# Substitutions in a minibinder against a Priestia inner spore coat protein

The target is an inner spore coat protein from Priestia.

Target sequence: MKPFAPLSYYWPSYYMPHPYTYRVPNLPEADIATFQQSLKVIPSTMQSATIFIQRANASPNLIKKIKAAAQESKMNEVKKLILSTGVKTKIDVFYTPDYIKITFIHPDNQFDCCHVSLNIKW

Starting binder: MISFYPKITRDEKGRLKLTVTVTRDDDDGGDDISVTVTVNASAADIDDADIQALYEAALEILRLLS

Predicted complex (target, then binder):
Amino acid sequence: MKPFAPLSYYWPSYYMPHPYTYRVPNLPEADIATFQQSLKVIPSTMQSATIFIQRANASPNLIKKIKAAAQESKMNEVKKLILSTGVKTKIDVFYTPDYIKITFIHPDNQFDCCHVSLNIKW
Amino acid sequence: MISFYPKITRDEKGRLKLTVTVTRDDDDGGDDISVTVTVNASAADIDDADIQALYEAALEILRLLS
């Protein structure tokens, strides 16, 4: 089985939401370099998400500790546990009783890019 | 079934952001798992290849969560 079953087979126009096909045509030559720079940065946030997932899969108690800390409203402990997996990016965390959202954020104040967010039902 | 949601937003500074969300929800009773990737978009020159690259990045991470 291929590791990337291609969603590209589902790229006929009816499968893509119409709002994303609308472009903002107002900038003449802007800044394709900024978008390409974002694409160079995004692998670091992907790597942080991967590190967290691999550690959580290898250590079932990690998720239990994170959920216990969240149930006690100990946000600093939740963040500390996530960071203890070895992720190198900044994180932002939001949770409800139903799920947790972990956002991995590239730490460049001037560039202000890029995010990977995991939304996991727990 | 995997659902795919690209969108363009503006942040507080007016900078365009391209956001791609991939959600898996076709299992029995559906554990909803989603991965969102957000990058800066600086112009209307985002094309289908750019969106496909973000989709593939999000899908790669989603595979690890299953």

All structures and binding changes described here are computed predictions, not measurements.

## Round 1

D to R at position 47 and L to V at position 59 leave predicted binding about level. In a shifted pose, the binder's loop residue R47 only grazes target R23, and helix position 59 has no steady contact before or after. Neither substitution is kept.

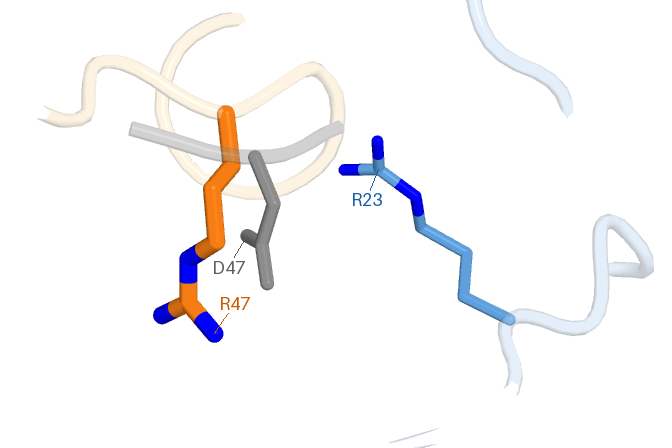
D to R at position 47 near target R23, with the old side chain gray, the new one orange and target residues blue, as in all close-ups. The close-ups each come from a single predicted structure, whose polar contacts are dashed; a bond that most other predictions lack is treated as absent in the text.

## Round 2

S to V at position 42, in the binder's third strand, is computed to be roughly neutral and is dropped. Serine packs against target D31 and hydrogen-bonds to its backbone, whereas valine, lacking a hydroxyl, just brushes target D31 and T34. The pose moves and contacts with target D112 and C113 disappear, at no evident cost.

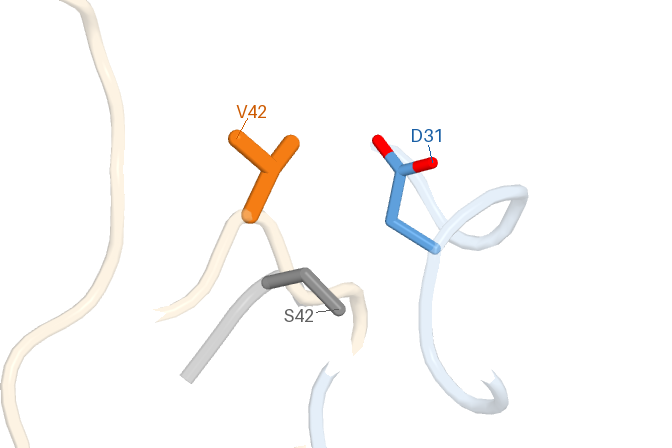
S to V at position 42 beside target D31, with the old binder overlaid on the new pose.

## Round 3

R to E at position 15 and L to Q at position 18, both in the second strand, come out even in the prediction. The hydrogen bond from binder R15 to the backbone of target F111 is lost, as is binder L65's packing on target I120, so both seem dispensable here. Position 18 has no steady contact either way. The baseline stays.

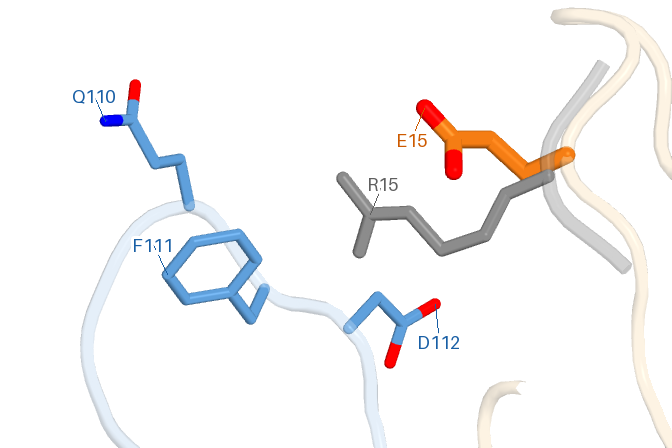
R to E at position 15, with target Q110, F111 and D112.

## Round 4

With F to I at position 4 and K to E at position 17, the design is expected to be a weaker binder and is discarded. No reliable pose emerges. In the baseline, first-strand F4 packs against target L7 and W11, while second-strand K17 hydrogen-bonds to the backbone of target D112. Losing the aromatic ring or placing a negative charge near that aspartate could each be responsible.

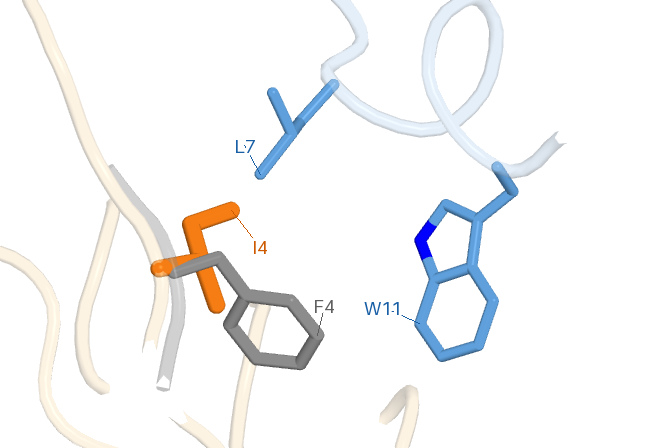
F to I at position 4 with target L7 and W11, the variant overlaid on the earlier pose.

## Round 5

I to E at position 2 makes little predicted difference and is not retained. Although the pose shifts, neither side chain at this first-strand position steadily touches the target.

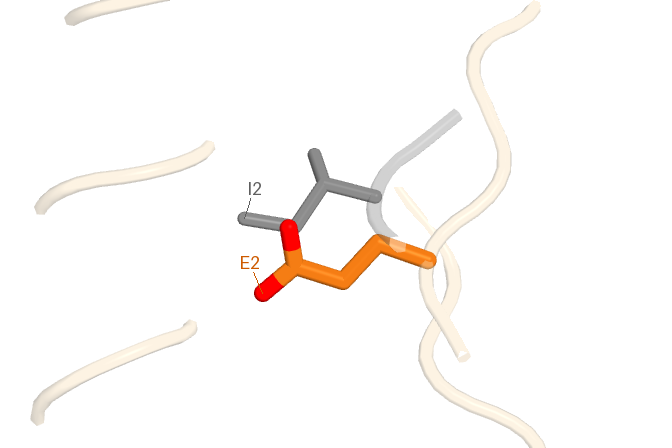
I to E at position 2, with no target residue close enough to draw.

## Round 6

I to A at position 33 and A to D at position 43 come out ahead in the prediction and enter the baseline. Third-strand position 33 still only skims target N119, and loop position 43 loses its faint contact with target V24 and L27. In the shifted pose, binder V37 gains packing on target M46 and binder D45 on target F35, while binder I61 leaves target A49. The benefit may be indirect and cannot be assigned to either substitution.

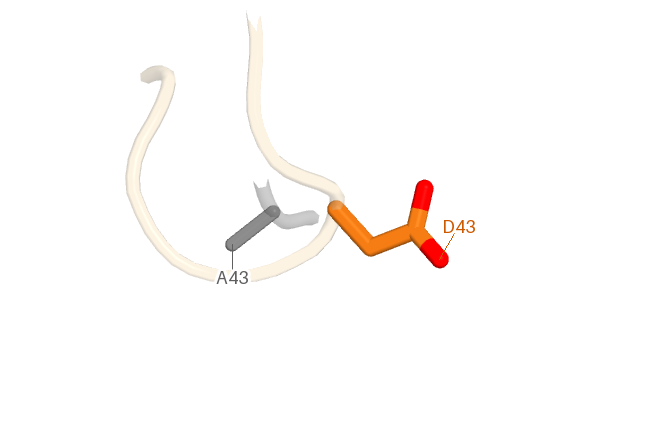
A to D at position 43, with the old binder overlaid on the new pose and no target residue close enough to draw.

## Round 7

V to S at position 35 and A to E at position 41 are computed to be strongly unfavorable and are rejected. The variant cannot be placed with confidence. In the baseline's third strand, V35 packs against target L118 and A41 lightly touches target F35. Putting polar groups beside these hydrophobic residues is a plausible cause, though the two effects cannot be separated.

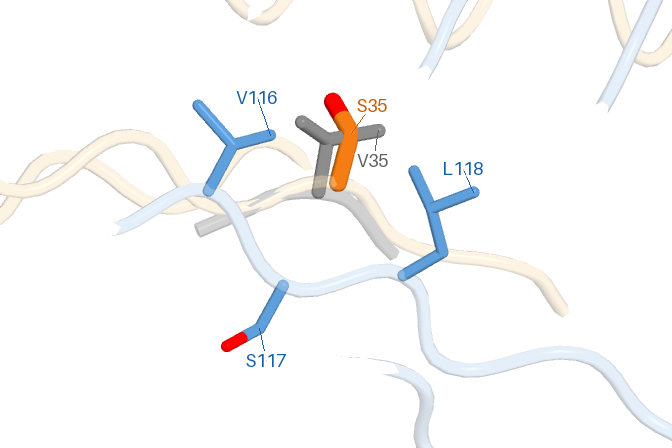
V to S at position 35 with target V116, S117 and L118, the variant overlaid on the earlier pose.

## Round 8

D to N at position 50 and I to L at position 61, both in the binder's helix, leave expected binding essentially unchanged. Position 50 still packs on target F35, and L61 reaches target A49 and I53 as well as M46. The pose shifts, adding a salt bridge from binder D32 to target K121 but separating binder V37 from target M46. Gains and losses may cancel, and the baseline stands.

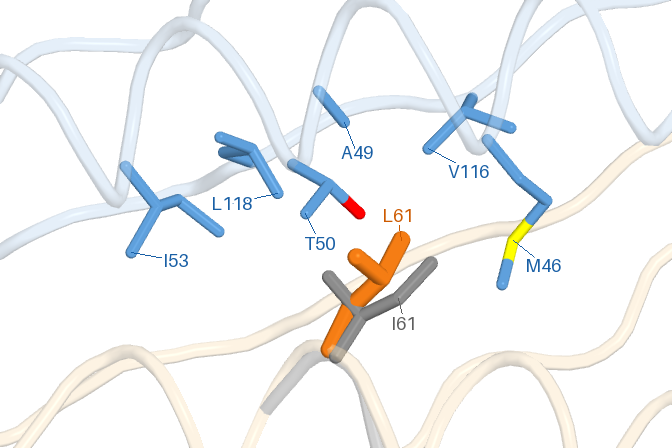
I to L at position 61 with target M46, A49, T50, I53, V116 and L118, the old binder overlaid on the new pose.

## Round 9

S to D at position 34 and A to Y at position 41 fall far behind in the prediction and are set aside. There is no dependable pose to inspect. In the baseline, binder S34 pairs backbone to backbone with target N119, and aspartate, a poor strand former, might disturb this. Alternatively, tyrosine may crowd target F35. Both large setbacks so far enlarge position 41, but neither tests it alone.

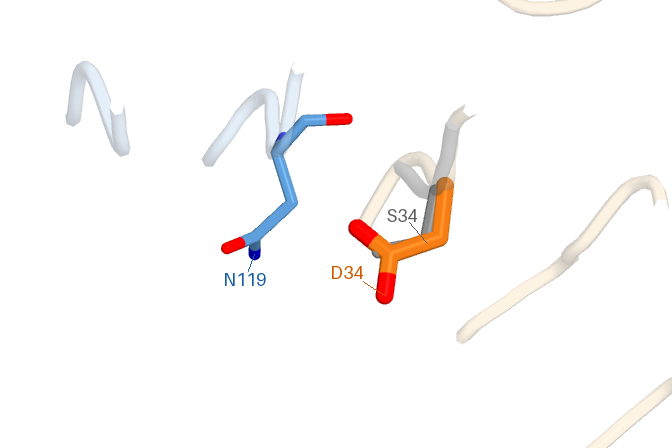
S to D at position 34 beside target N119, the variant overlaid on the earlier pose.

## Round 10

N to Q at position 40, in the third strand, is computed to be unfavorable and is not adopted. Glutamine keeps the packing on target T34 and the backbone hydrogen bond to target S38, but loses target C113. As the pose moves, binder T38 gains backbone pairing with target C114 while binder V39 stops packing on it. The longer side chain seems to fit this arrangement less well.

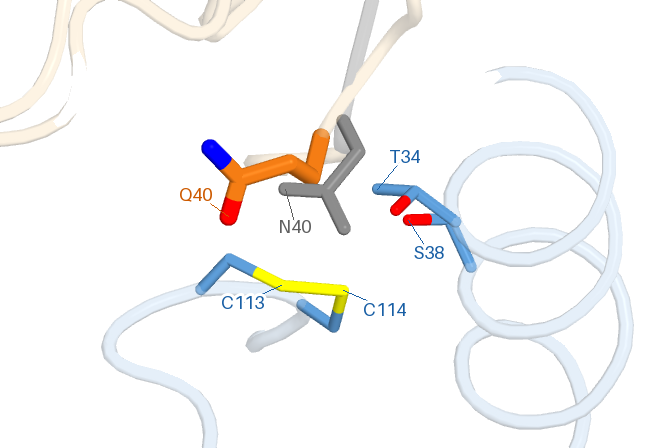
N to Q at position 40 with target T34, S38, C113 and C114, the old binder overlaid on the new pose.

## Round 11

A to G at position 57 gives what is expected to be a stronger binder, which becomes the baseline. Alanine packs against target M46, whereas glycine scarcely reaches it. The pose adjusts and binder I61 regains target A49. Glycine usually destabilizes a helix, but removing the methyl group may let this one settle better against the target.

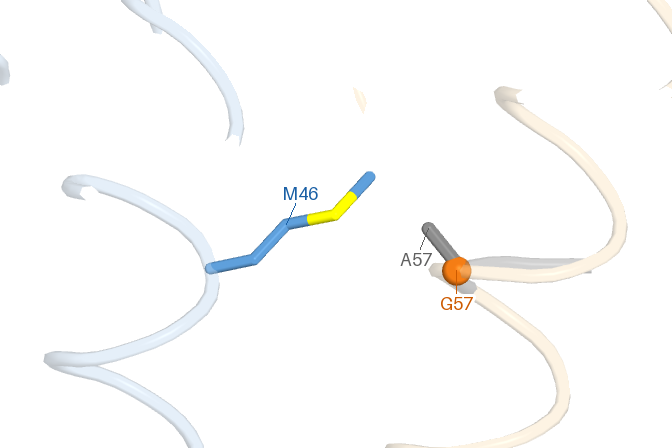
A to G at position 57 beside target M46, with the old binder overlaid on the new pose.

## Round 12

T to Q at position 36 is neutral in the prediction and is not carried forward. Both residues pair with target S117 through the third strand's backbone, which may explain the tolerance. Binder L54 gains packing on target L39 without apparent benefit.

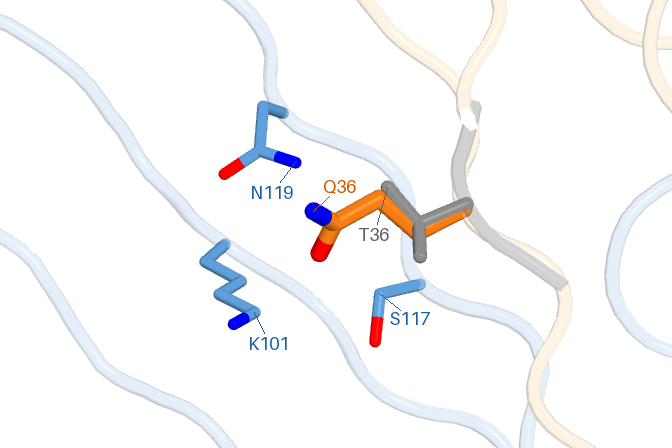
T to Q at position 36, with target K101, S117 and N119.

## Round 13

S to G at position 42 and D to S at position 50 are computed to be favorable, and both join the baseline. Glycine gives up serine's packing on target D31 and I32 and only grazes T34, while binder S50 stays against target F35. In the new pose, binder A41 and A44 also pack on that ring, and binder N40 pairs with the backbone of target C113, although binder V39 leaves target C114. Added flexibility or a smaller, uncharged neighbor for the ring could explain the gain.

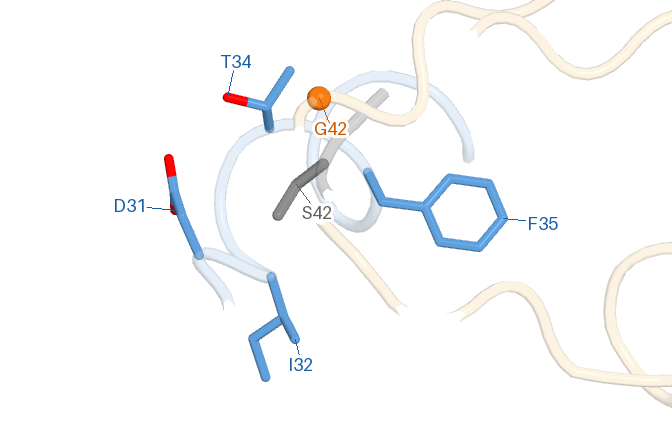
S to G at position 42, with target D31, I32, T34 and F35.

## Round 14

N to Q at position 40, on this baseline, comes out ahead in the prediction and is kept. Glutamine releases target T34 but retains the hydrogen bond to target S38 and both packing and backbone pairing with target C113. The pose shifts so that binder D43 packs on target A30 and hydrogen-bonds to the backbone of target D31.

The same substitution loses target C113 in round 10. The intervening changes at positions 42, 50 and 57 may have created a geometry that accommodates the longer side chain.

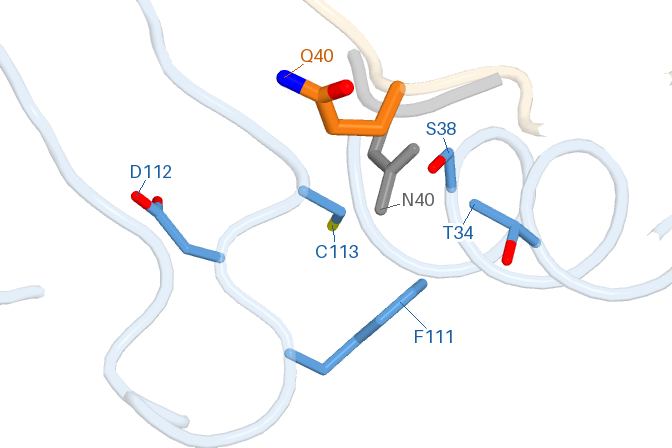
N to Q at position 40, with target T34, S38, F111, D112 and C113.

## Round 15

M to G at position 1 and S to Q at position 66 have no clear effect on predicted binding, so the baseline is unchanged. The binder's first residue has no steady contact, and its last merely brushes target N57 in either form.

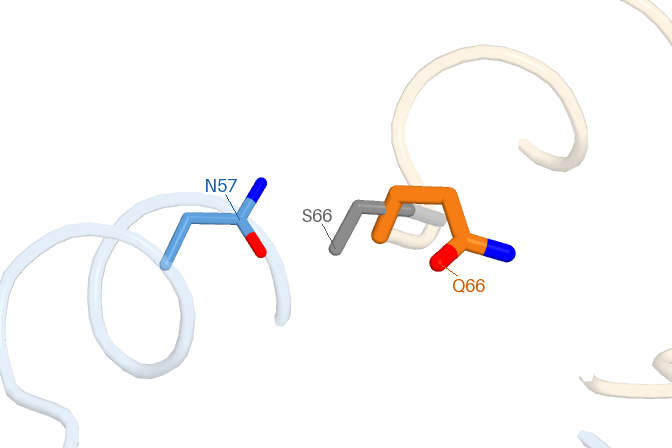
S to Q at position 66 beside target N57, with the old binder overlaid on the new pose.

## Round 16

K to M at position 17 comes out behind in the prediction and is dropped. Lysine has no steady contact in this baseline, while methionine packs on target C113. Binder R15 gains a salt bridge to target D112, but binder Q40 loses its backbone pairing with target C113 and binder A41 leaves target F35. The new contacts may displace more useful ones. Round 4 also removes this lysine, so its positive charge might matter too.

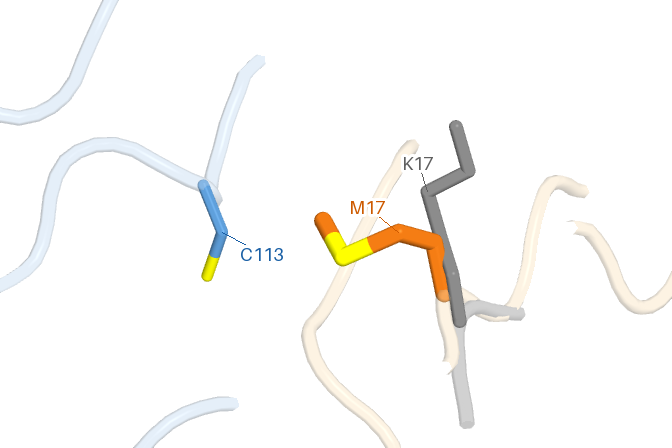
K to M at position 17 beside target C113, with the old binder overlaid on the new pose.

## What the predictions favor

The best design is that of round 14, with A33, Q40, G42, D43, S50 and G57. It has a confidently modelled interface and is expected to be a much stronger binder than the start.

Final binder: MISFYPKITRDEKGRLKLTVTVTRDDDDGGDDASVTVTVQAGDADIDDASIQALYEGALEILRLLS

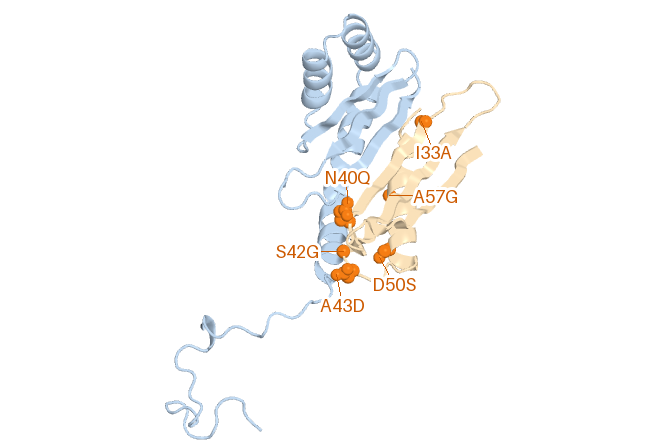
The final complex, with the target pale blue, the binder pale orange and side chains that differ from the start as orange spheres.

The predictions favor a binder that pairs with the target's exposed strand. Binder D32, S34, T36, T38 and Q40 make backbone hydrogen bonds to target K121, N119, S117, H115 and C113, respectively. Between them, hydrophobic strand-forming residues appear suitable: binder V35 meets target L118, binder V37 meets target I42, M46 and V116, and binder V39 meets target F35, S38 and I42.

Beyond that strand, the predictions favor mostly small, uncharged residues around target F35, supplied by binder A41, A44, I46 and S50. Binder G42 accompanies a loop in which D43 bonds to the backbone of target D31, and Q40 helps only after the intervening substitutions. The binder's helix lays aliphatic L54, I61, L64 and L65 along target I42, M46, A49, T50 and I53, with glycine preferred to alanine at position 57.

The predictions argue against methionine at binder position 17. Less certainly, because they are tested only in pairs, they disfavor isoleucine at 4, glutamate at 17, aspartate at 34, serine at 35 and bulky or charged residues at 41. Extra contacts alone do not reliably improve predicted binding.